The starting design was an antibody Fv modelled against one helical face of an acyl carrier protein from Streptomyces. The structures and binding outcomes here are all predictions, with no experimental measurements behind them.

Target: MTEQLSRLVAGFVPDAAGPIAPDRTLLEHGIDSINLMNLRFEITERFGRTLPLQLLSESTVPALAAHLSADRAHDRA

Starting design: VH: EVQLQESGPSLVKPSQTLSLTCSVTGDSITNSDWSWIRKFPGNKLEYMGYIDYSGGTNYHPSLKSRISITRDTSKNQHYLQLSSVTTEDTATYYCANLTQFYWGEGTLVTVSA VL: DIVLTQSPATLSVTPGDSVSLSCRASQSVQSVLHWYQQKSHESPRLLIKYASILASGIPSRFSGSGSGTDFTLSINSVETEDFGMYFCQQQFSTPLTFGGGTKLEIK

Structure prediction before any mutation:
């Protein structure tokens, strides 16, 4: 999941930011609000979950993977 | 369902400030970004700017000196102000959510002496 | 600004014809390109999002393709309700921009 999310996130940040670093938030990678919204849409389409925007922007990719994994466990309940 | 409705005066005199309200029902305006778009005579669409989920703004550079987009989260409304209007600002004004693809009905604003 | 150039400006067809509308971006917008229909006195109606995803409630005769700079909206077997204006819109980079539109009209 984390590798899959890194590839997905890479499409929504500036190319000049370089590779996705696991210790940087999406905001620190330079995602703007429009691409944050586009990313949230893609996450909803791929994972069936709509994350709060503040949570998404302030997450690192590993933290995002953890949020999506927890939501998947919630769905089985 | 999410609905957007523009409101405000349909006639504005040159040099005055055009002020419009977008009223949103069916979702909180803090859950997304909200845009203003206008359509000129001749079917040209122009993005004007947006207010984001946290209250930050982005404006088209050509309008940056004259535009202000604000919101009132308790009323679930956002607002457009465009100062120093000329007849070239005559257009149909839409509020929209361009990431969830909701559009208001639009309101024609005519700038005329 | 990313310029979106739509062609043709006007397309005259008979119901039942199949058509393709072009949108070309001045630089890559990846796949963040949306297609709208707008009829007289109506708000824009989303047809295709992210280049190729059919919007909810839109008939399957509409389809989209392309990425980067060249995008196509296809209508298989045009129906009378399809006449009107068609706009592409990029949402990759601010300022957001629209194409100049293609008018689809009855021959």
């Amino acid at each position: 999941m984390t590798e899959q999310l890194s590839r997905l996130v890479a499409g929504f940040v500036p190319d000049a930011a370089g590779p996705i670093a696991p210790d940087r938030t999406l905001l620190e990678h330079g995602i703007d609000s429009i691409n944050l919204m586009n990313l949230r849409f893609e996450i909803t389409e791929r994972f069936g979950r709509t994350l709060p925007l503040q949570l998404l922007s302030e997450s690192t990719v590993p933290a995002l993977a953890a949020h999506l994994s927890a939501d998947r466990a919630h769905d089985r309940a | 369902e999410v609905q957007l409705q523009e409101s405000g005066p349909s006639l504005v005199k040159p040099s005055q400030t055009l002020s419009l309200t977008c009223s949103v029902t069916g979702d909180s305006i803090t859950n997304s970004d909200w845009s203003w778009i206008r359509k000129f005579p001749g079917n040209k669409l122009e993005y004007m700017g947006y207010i984001d989920y946290s209250g930050g703004t982005n404006y088209h550079p050509s309008l940056k000196s004259r535009i202000s987009i604000t919101r009132d989260t308790s009323k679930n409304q956002h607002y457009l102000q465009l100062s120093s209007v000329t007849t070239e600002d005559t257009a149909t004004y839409y509020c929209a959510n361009l990431t969830q693809f909701y559009w208001g009905e639009g309101t024609l604003v005519t700038v005329s002496a | 600004d990313i310029v979106l150039t739509q062609s043709p400006a006007t397309l005259s067809v008979t119901p039942g014809d199949s058509v393709s509308l072009s949108c070309r971006a001045s630089q890559s917008v990846q796949s963040v390109l949306h297609w709208y229909q707008q009829k007289s006195h109506e708000s824009p109606r989303l047809l295709i999002k992210y280049a190729s995803i059919l919007a909810s409630g839109i008939p399957s005769r509409f389809s989209g393709s392309g990425s980067g700079t060249d995008f196509t909206l296809s209508i298989n077997s045009v129906e009378t309700e399809d006449f009107g204006m068609y706009f592409c819109q990029q949402q990759f980079s601010t300022p957001l921009t629209f194409g100049g539109g293609t008018k689809l009209e009855i021959k």

Numbering is sequential along each chain. Heavy D33 hydrogen-bonded to target S33 and, with heavy T99, touched M37. Heavy Y50 covered S33 and I34, while heavy Y53 lay against L36 and L53. Light K49, Y50 and I53 gathered around target F41, and light L96 met I34. Light Y50, Q91 and F92 supplied hydrogen bonds to target N38 or N35. Each mutant was compared with the incumbent, the best design so far.

When heavy Y to L at position 50 and D to E at position 52 were introduced, predicted binding held steady. In CDR-H2, leucine kept the contact with target I34 but lost S33, which the longer glutamate now met more fully. Heavy Y53 also reached S33, and light Q30 bonded to target G11's backbone. The changes may have offset each other, and the incumbent stayed.

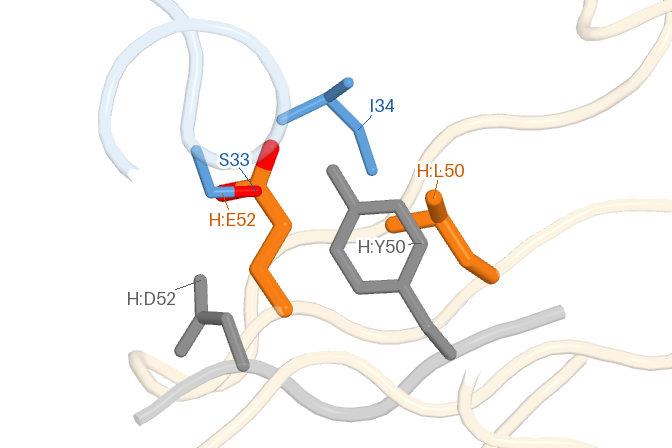
Heavy Y to L at 50 and D to E at 52 beside target S33 and I34, with old side chains gray, new ones orange and target residues blue. These views use one predicted model apiece and draw its polar contacts as dashes; the description keeps to bonds found in a majority of the models.

The mutant carrying heavy Y to V at position 50 alone underperformed the incumbent in predicted binding. It could not be placed reliably on the target, so its contacts are unknown. Short, branched valine may lack the reach of tyrosine or leucine toward target I34.

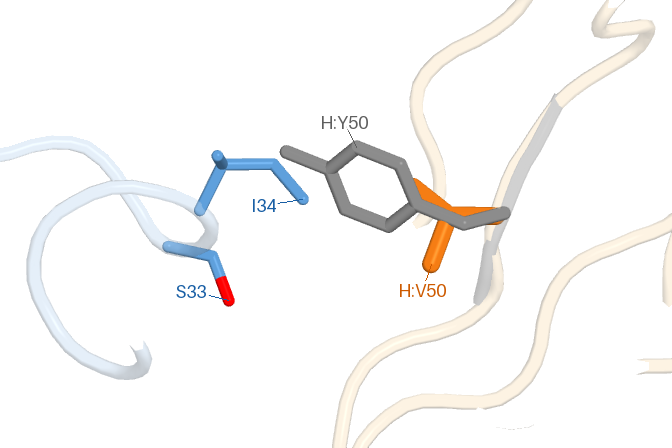
Heavy Y to V at 50, overlaid on the earlier pose near target S33 and I34.

Versus the incumbent, heavy N to H at position 31 with Y to V at position 50 was predicted to bind far worse. The pose was again uncertain. N31, in CDR-H1, had made a backbone hydrogen bond with target R40. The drop exceeded that for valine alone, suggesting that histidine added a cost.

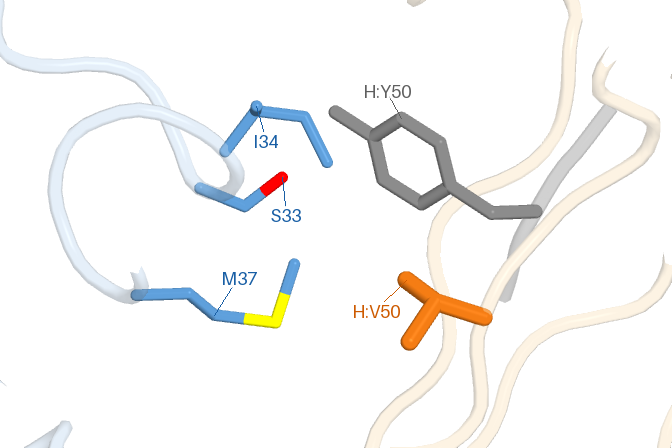
Heavy Y to V at 50 near target S33, I34 and M37.

With heavy S to M at position 32 and light F to V at position 92, the binder was predicted to underperform the incumbent. No dependable pose emerged. Heavy S32 had only grazed target M37, R40 and L53, and light F92 had made a backbone hydrogen bond with N35. Either the added bulk or the lost ring could have been responsible.

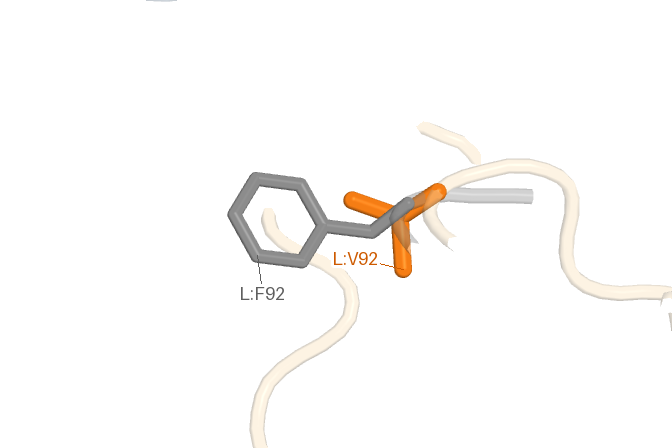
Light F to V at 92, with no target residue near enough to draw.

When heavy N to I at position 31 went in, predicted binding declined. The model could not settle on a placement. Asparagine's bond with target R40 involved backbone, so the old contact does not readily explain the loss. This loop may prefer a small polar residue to isoleucine or histidine.

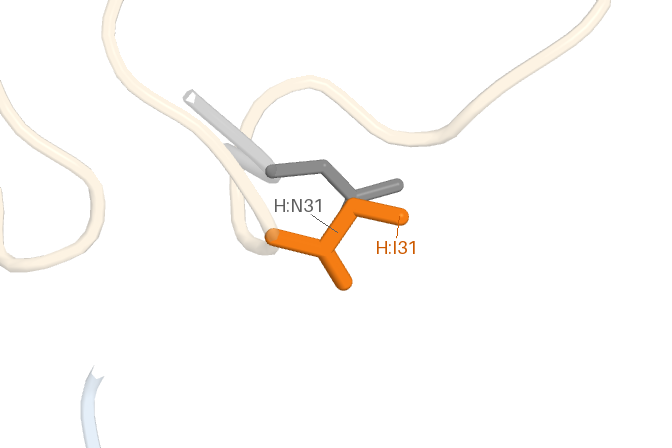
Heavy N to I at 31, with no target residue within drawing range.

A mutant with heavy Y to T at position 50 and D to T at position 52 fell behind the incumbent in predicted binding. Its pose was unresolved. Threonine is shaped like valine and may likewise have fallen short of target I34, though the mutation at 52, beside target S33, could also have contributed.

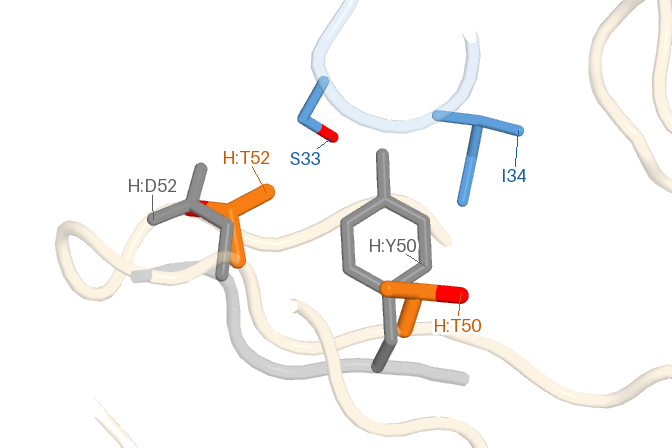
Heavy Y to T at 50 and D to T at 52 near target S33 and I34.

Heavy S to M at position 32 with D to E at position 52 was expected to bind worse than the incumbent. Both original residues had only brushed the target, and the mutant's placement was unreliable. Glutamate had been tolerated alongside heavy L50, while methionine had now appeared in two weaker mutants. That casts suspicion on methionine, although it was never tried alone.

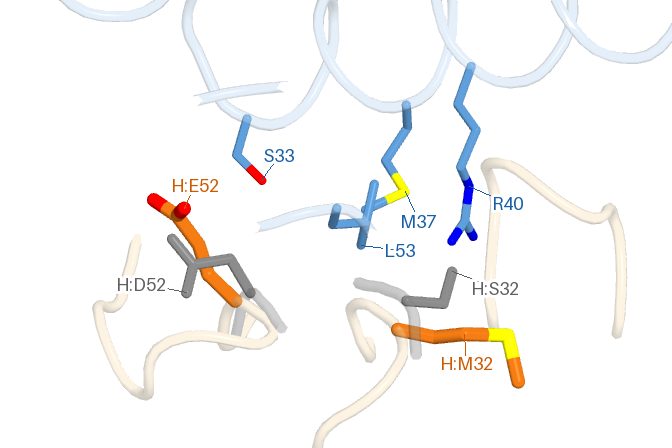
Heavy S to M at 32 and D to E at 52, overlaid on the earlier pose near target S33, M37, R40 and L53.

Assessed on its own, heavy D to E at position 33 underperformed in the binding prediction. Aspartate had hydrogen-bonded to target S33 while resting against M37, and glutamate gave no trustworthy pose. The charge was unchanged, so the extra carbon probably spoiled a fit that depended on length.

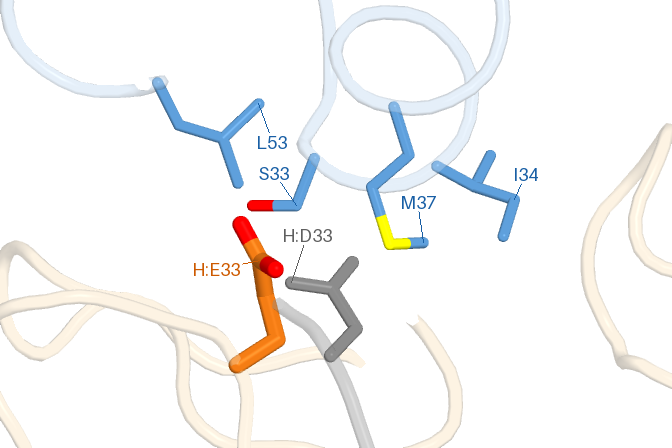
Heavy D to E at 33 among target S33, I34, M37 and L53.

When heavy Y to D at position 53 was introduced, modelled binding weakened. Tyrosine had lain against target L36 and L53, and the mutant's pose was doubtful. A small charged group is plausibly a poor substitute for a ring beside those greasy leucines.

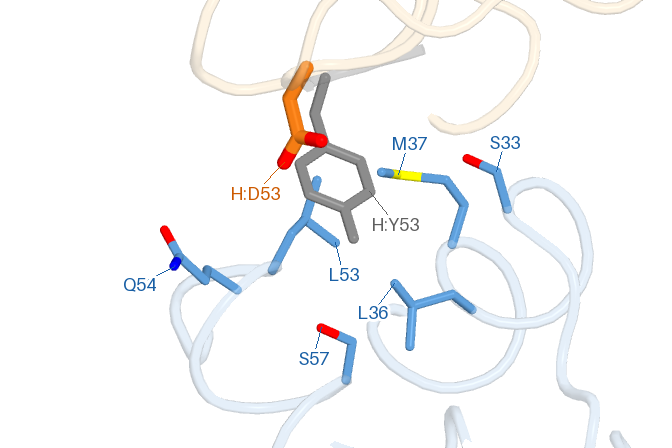
Heavy Y to D at 53, overlaid on the earlier pose near target S33, L36, M37, L53, Q54 and S57.

The mutant carrying heavy D to Y at position 33 and D to N at position 52 fell far below the incumbent in predicted binding. It had no reliable placement. Both aspartates had sat by target S33. Tyrosine, like glutamate, may have been too large for position 33, but the two mutations cannot be separated.

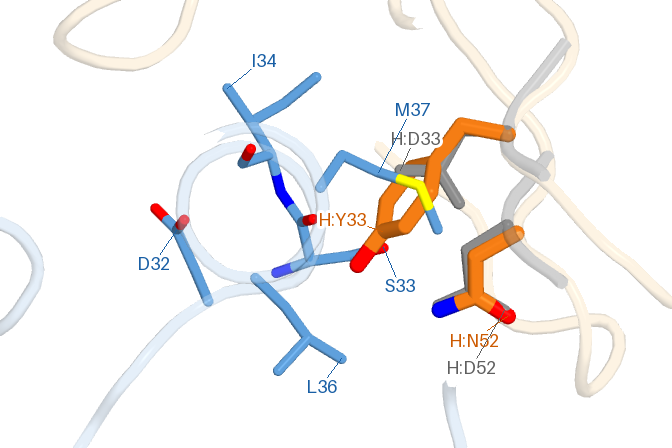
Heavy D to Y at 33 and D to N at 52, overlaid on the earlier pose near target D32, S33, I34, L36 and M37.

Versus the incumbent, heavy T to D at position 99 with light Q to R at position 91 was predicted to bind far better. In CDR-H3, aspartate kept threonine's contact with target M37 and added a salt bridge to R40. In CDR-L3, glutamine had offered a backbone hydrogen bond with N38, whereas arginine bonded to N38 and stretched along I34 and M37. Heavy L98 also met M37, and light F92 gained a backbone bond with N38. Charge pairing and broader packing could both have helped, and the pair became the incumbent.

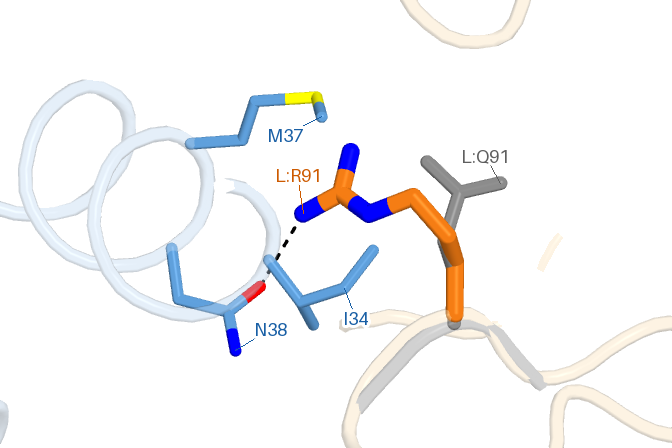
Light Q to R at 91 by target I34, M37 and N38, with the old binder overlaid on the new pose.

With heavy Y to F at position 53 and light F to W at position 92, the binder was predicted to outperform that incumbent. Heavy Y53 had by then been hydrogen-bonding to target S57. Phenylalanine gave that up and settled against L36, L53 and Q54. Tryptophan kept the backbone bond with N38 and spread its larger ring over F12 and N38, while light T94 reached I34. Improved packing may have outweighed the lost bond, and both mutations were carried forward.

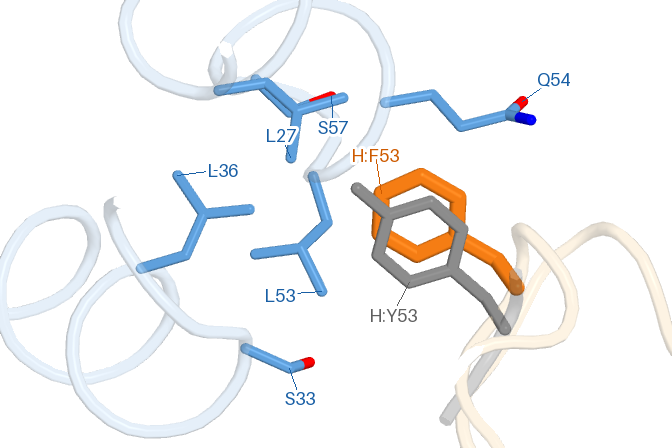
Heavy Y to F at 53 among target L27, S33, L36, L53, Q54 and S57.

When light R to K at position 91 was introduced, predicted binding declined. Lysine still touched target I34 but lost M37, and its bond with N38 now involved backbone. Light V32 gained contact with N38, but light W92 lost its bond there and T94 left I34. Positive charge alone seemed insufficient, perhaps because lysine lacks arginine's broad, flat tip.

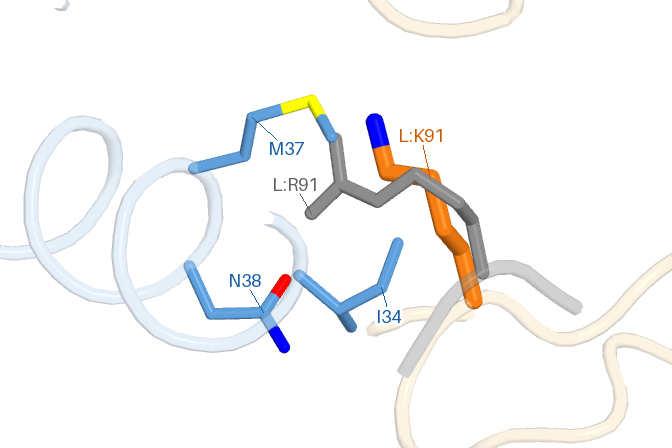
Light R to K at 91 beside target I34, M37 and N38.

A mutant with heavy F to M at position 53 and D to M at position 99 lagged far behind the incumbent in predicted binding. Heavy M53 left the target's leucines and merely grazed R40. Heavy M99 touched M37, N38 and F41 but could not form the salt bridge. The pose shifted, and although new contacts appeared, heavy D33 lost its bond to S33 and light Y50 left F41. Flexible nonpolar chains apparently could not replace the ring and charge together.

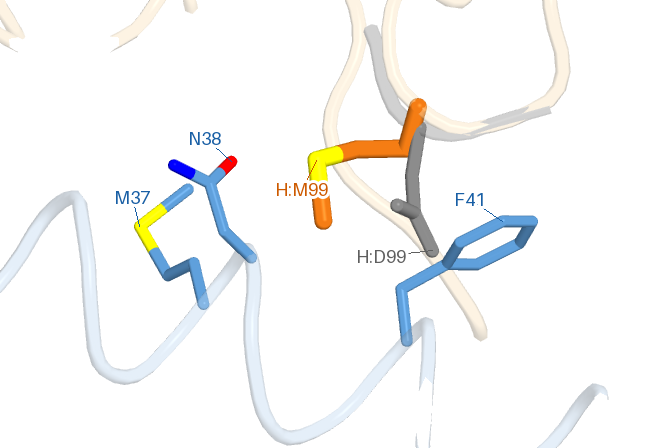
Heavy D to M at 99 near target M37, N38 and F41, with the old binder overlaid on the new pose.

Light V to F at position 32 was predicted to bind better than the incumbent. Valine, in CDR-L1, had scarcely reached target N38, whereas phenylalanine lay against both N38 and F12, probably filling spare room. Heavy D52 closed on S33, and light W92 gained a backbone bond with N35. Light R91 lost I34 and M37 and kept only a backbone bond with N38, so its earlier contacts were evidently not all essential. This mutant became the incumbent.

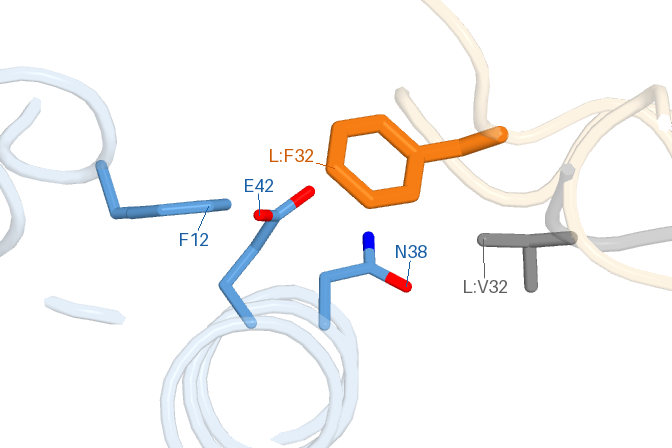
Light V to F at 32 near target F12, N38 and E42.

Assessed next, heavy L to Y at position 98 left the binder far behind the incumbent in predicted binding. Tyrosine kept leucine's contact with target M37 and added I34. However, heavy Y50 lost S33 and light W92 lost its bond with N35. The larger ring may have crowded the center of the interface.

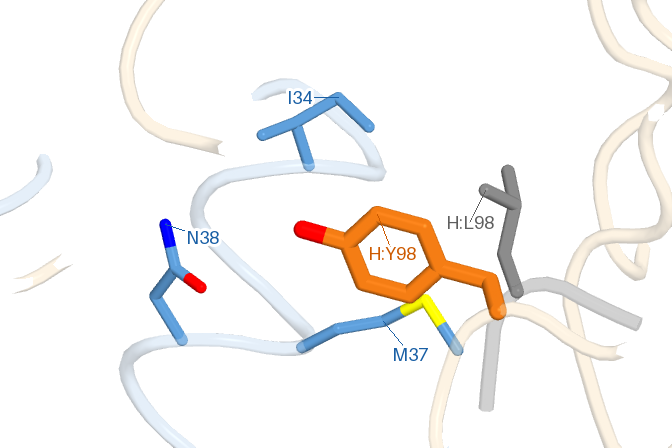
Heavy L to Y at 98 beside target I34, M37 and N38.

When light Q to R at position 30 was introduced, predicted binding held steady. Glutamine had made no consistent contact, while arginine hydrogen-bonded to target G11's backbone. A bond at the rim may gain little over one with water, and the incumbent stayed.

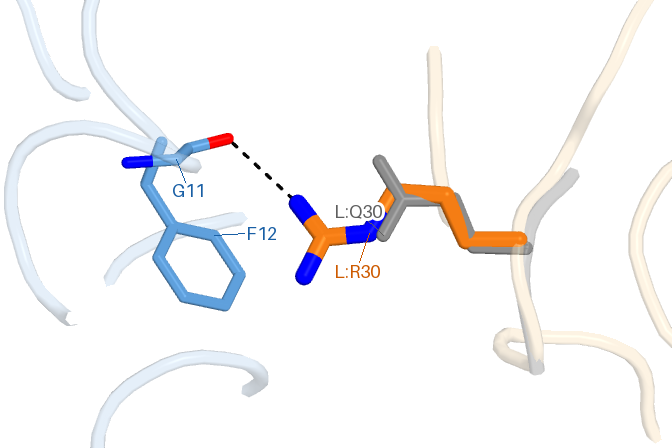
Light Q to R at 30 near target G11 and F12.

The best design overall carried heavy Y to F at 53 and T to D at 99, plus light V to F at 32, Q to R at 91 and F to W at 92. It had a confidently modelled interface and was predicted to bind far better than the start.

Final design: VH: EVQLQESGPSLVKPSQTLSLTCSVTGDSITNSDWSWIRKFPGNKLEYMGYIDFSGGTNYHPSLKSRISITRDTSKNQHYLQLSSVTTEDTATYYCANLDQFYWGEGTLVTVSA VL: DIVLTQSPATLSVTPGDSVSLSCRASQSVQSFLHWYQQKSHESPRLLIKYASILASGIPSRFSGSGSGTDFTLSINSVETEDFGMYFCQQRWSTPLTFGGGTKLEIK

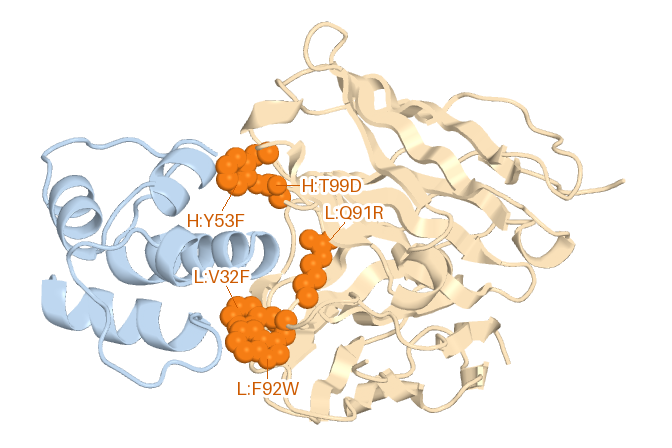
The whole final complex, with the target pale blue, the binder pale orange and side chains that differ from the start as orange spheres.

For this target, the predictions favor aromatic rings on both flanks: phenylalanine at heavy 53 against target L36 and L53, and light F32 and W92 around F12, N38 and N35. Between them, they favor short aspartates at heavy 33 for target S33 and heavy 99 for R40, leucine at heavy 98 against M37, and arginine over lysine at light 91 by N38. Heavy 50 seems to need enough nonpolar reach to cover I34. Light Y50 and I53 on F41, and L96 on I34, complete the interface, though they were never varied.

The predictions discourage extra bulk at heavy 33 and 98, short branched residues at heavy 50, an acid at heavy 53 and the replacements tried at heavy 31. Methionine at heavy 32, 53 or 99 is also suspect, though it was only tried alongside other mutations. Added contacts appeared to help most when they filled open space or paired a charge while preserving the hold on target S33 and the asparagines.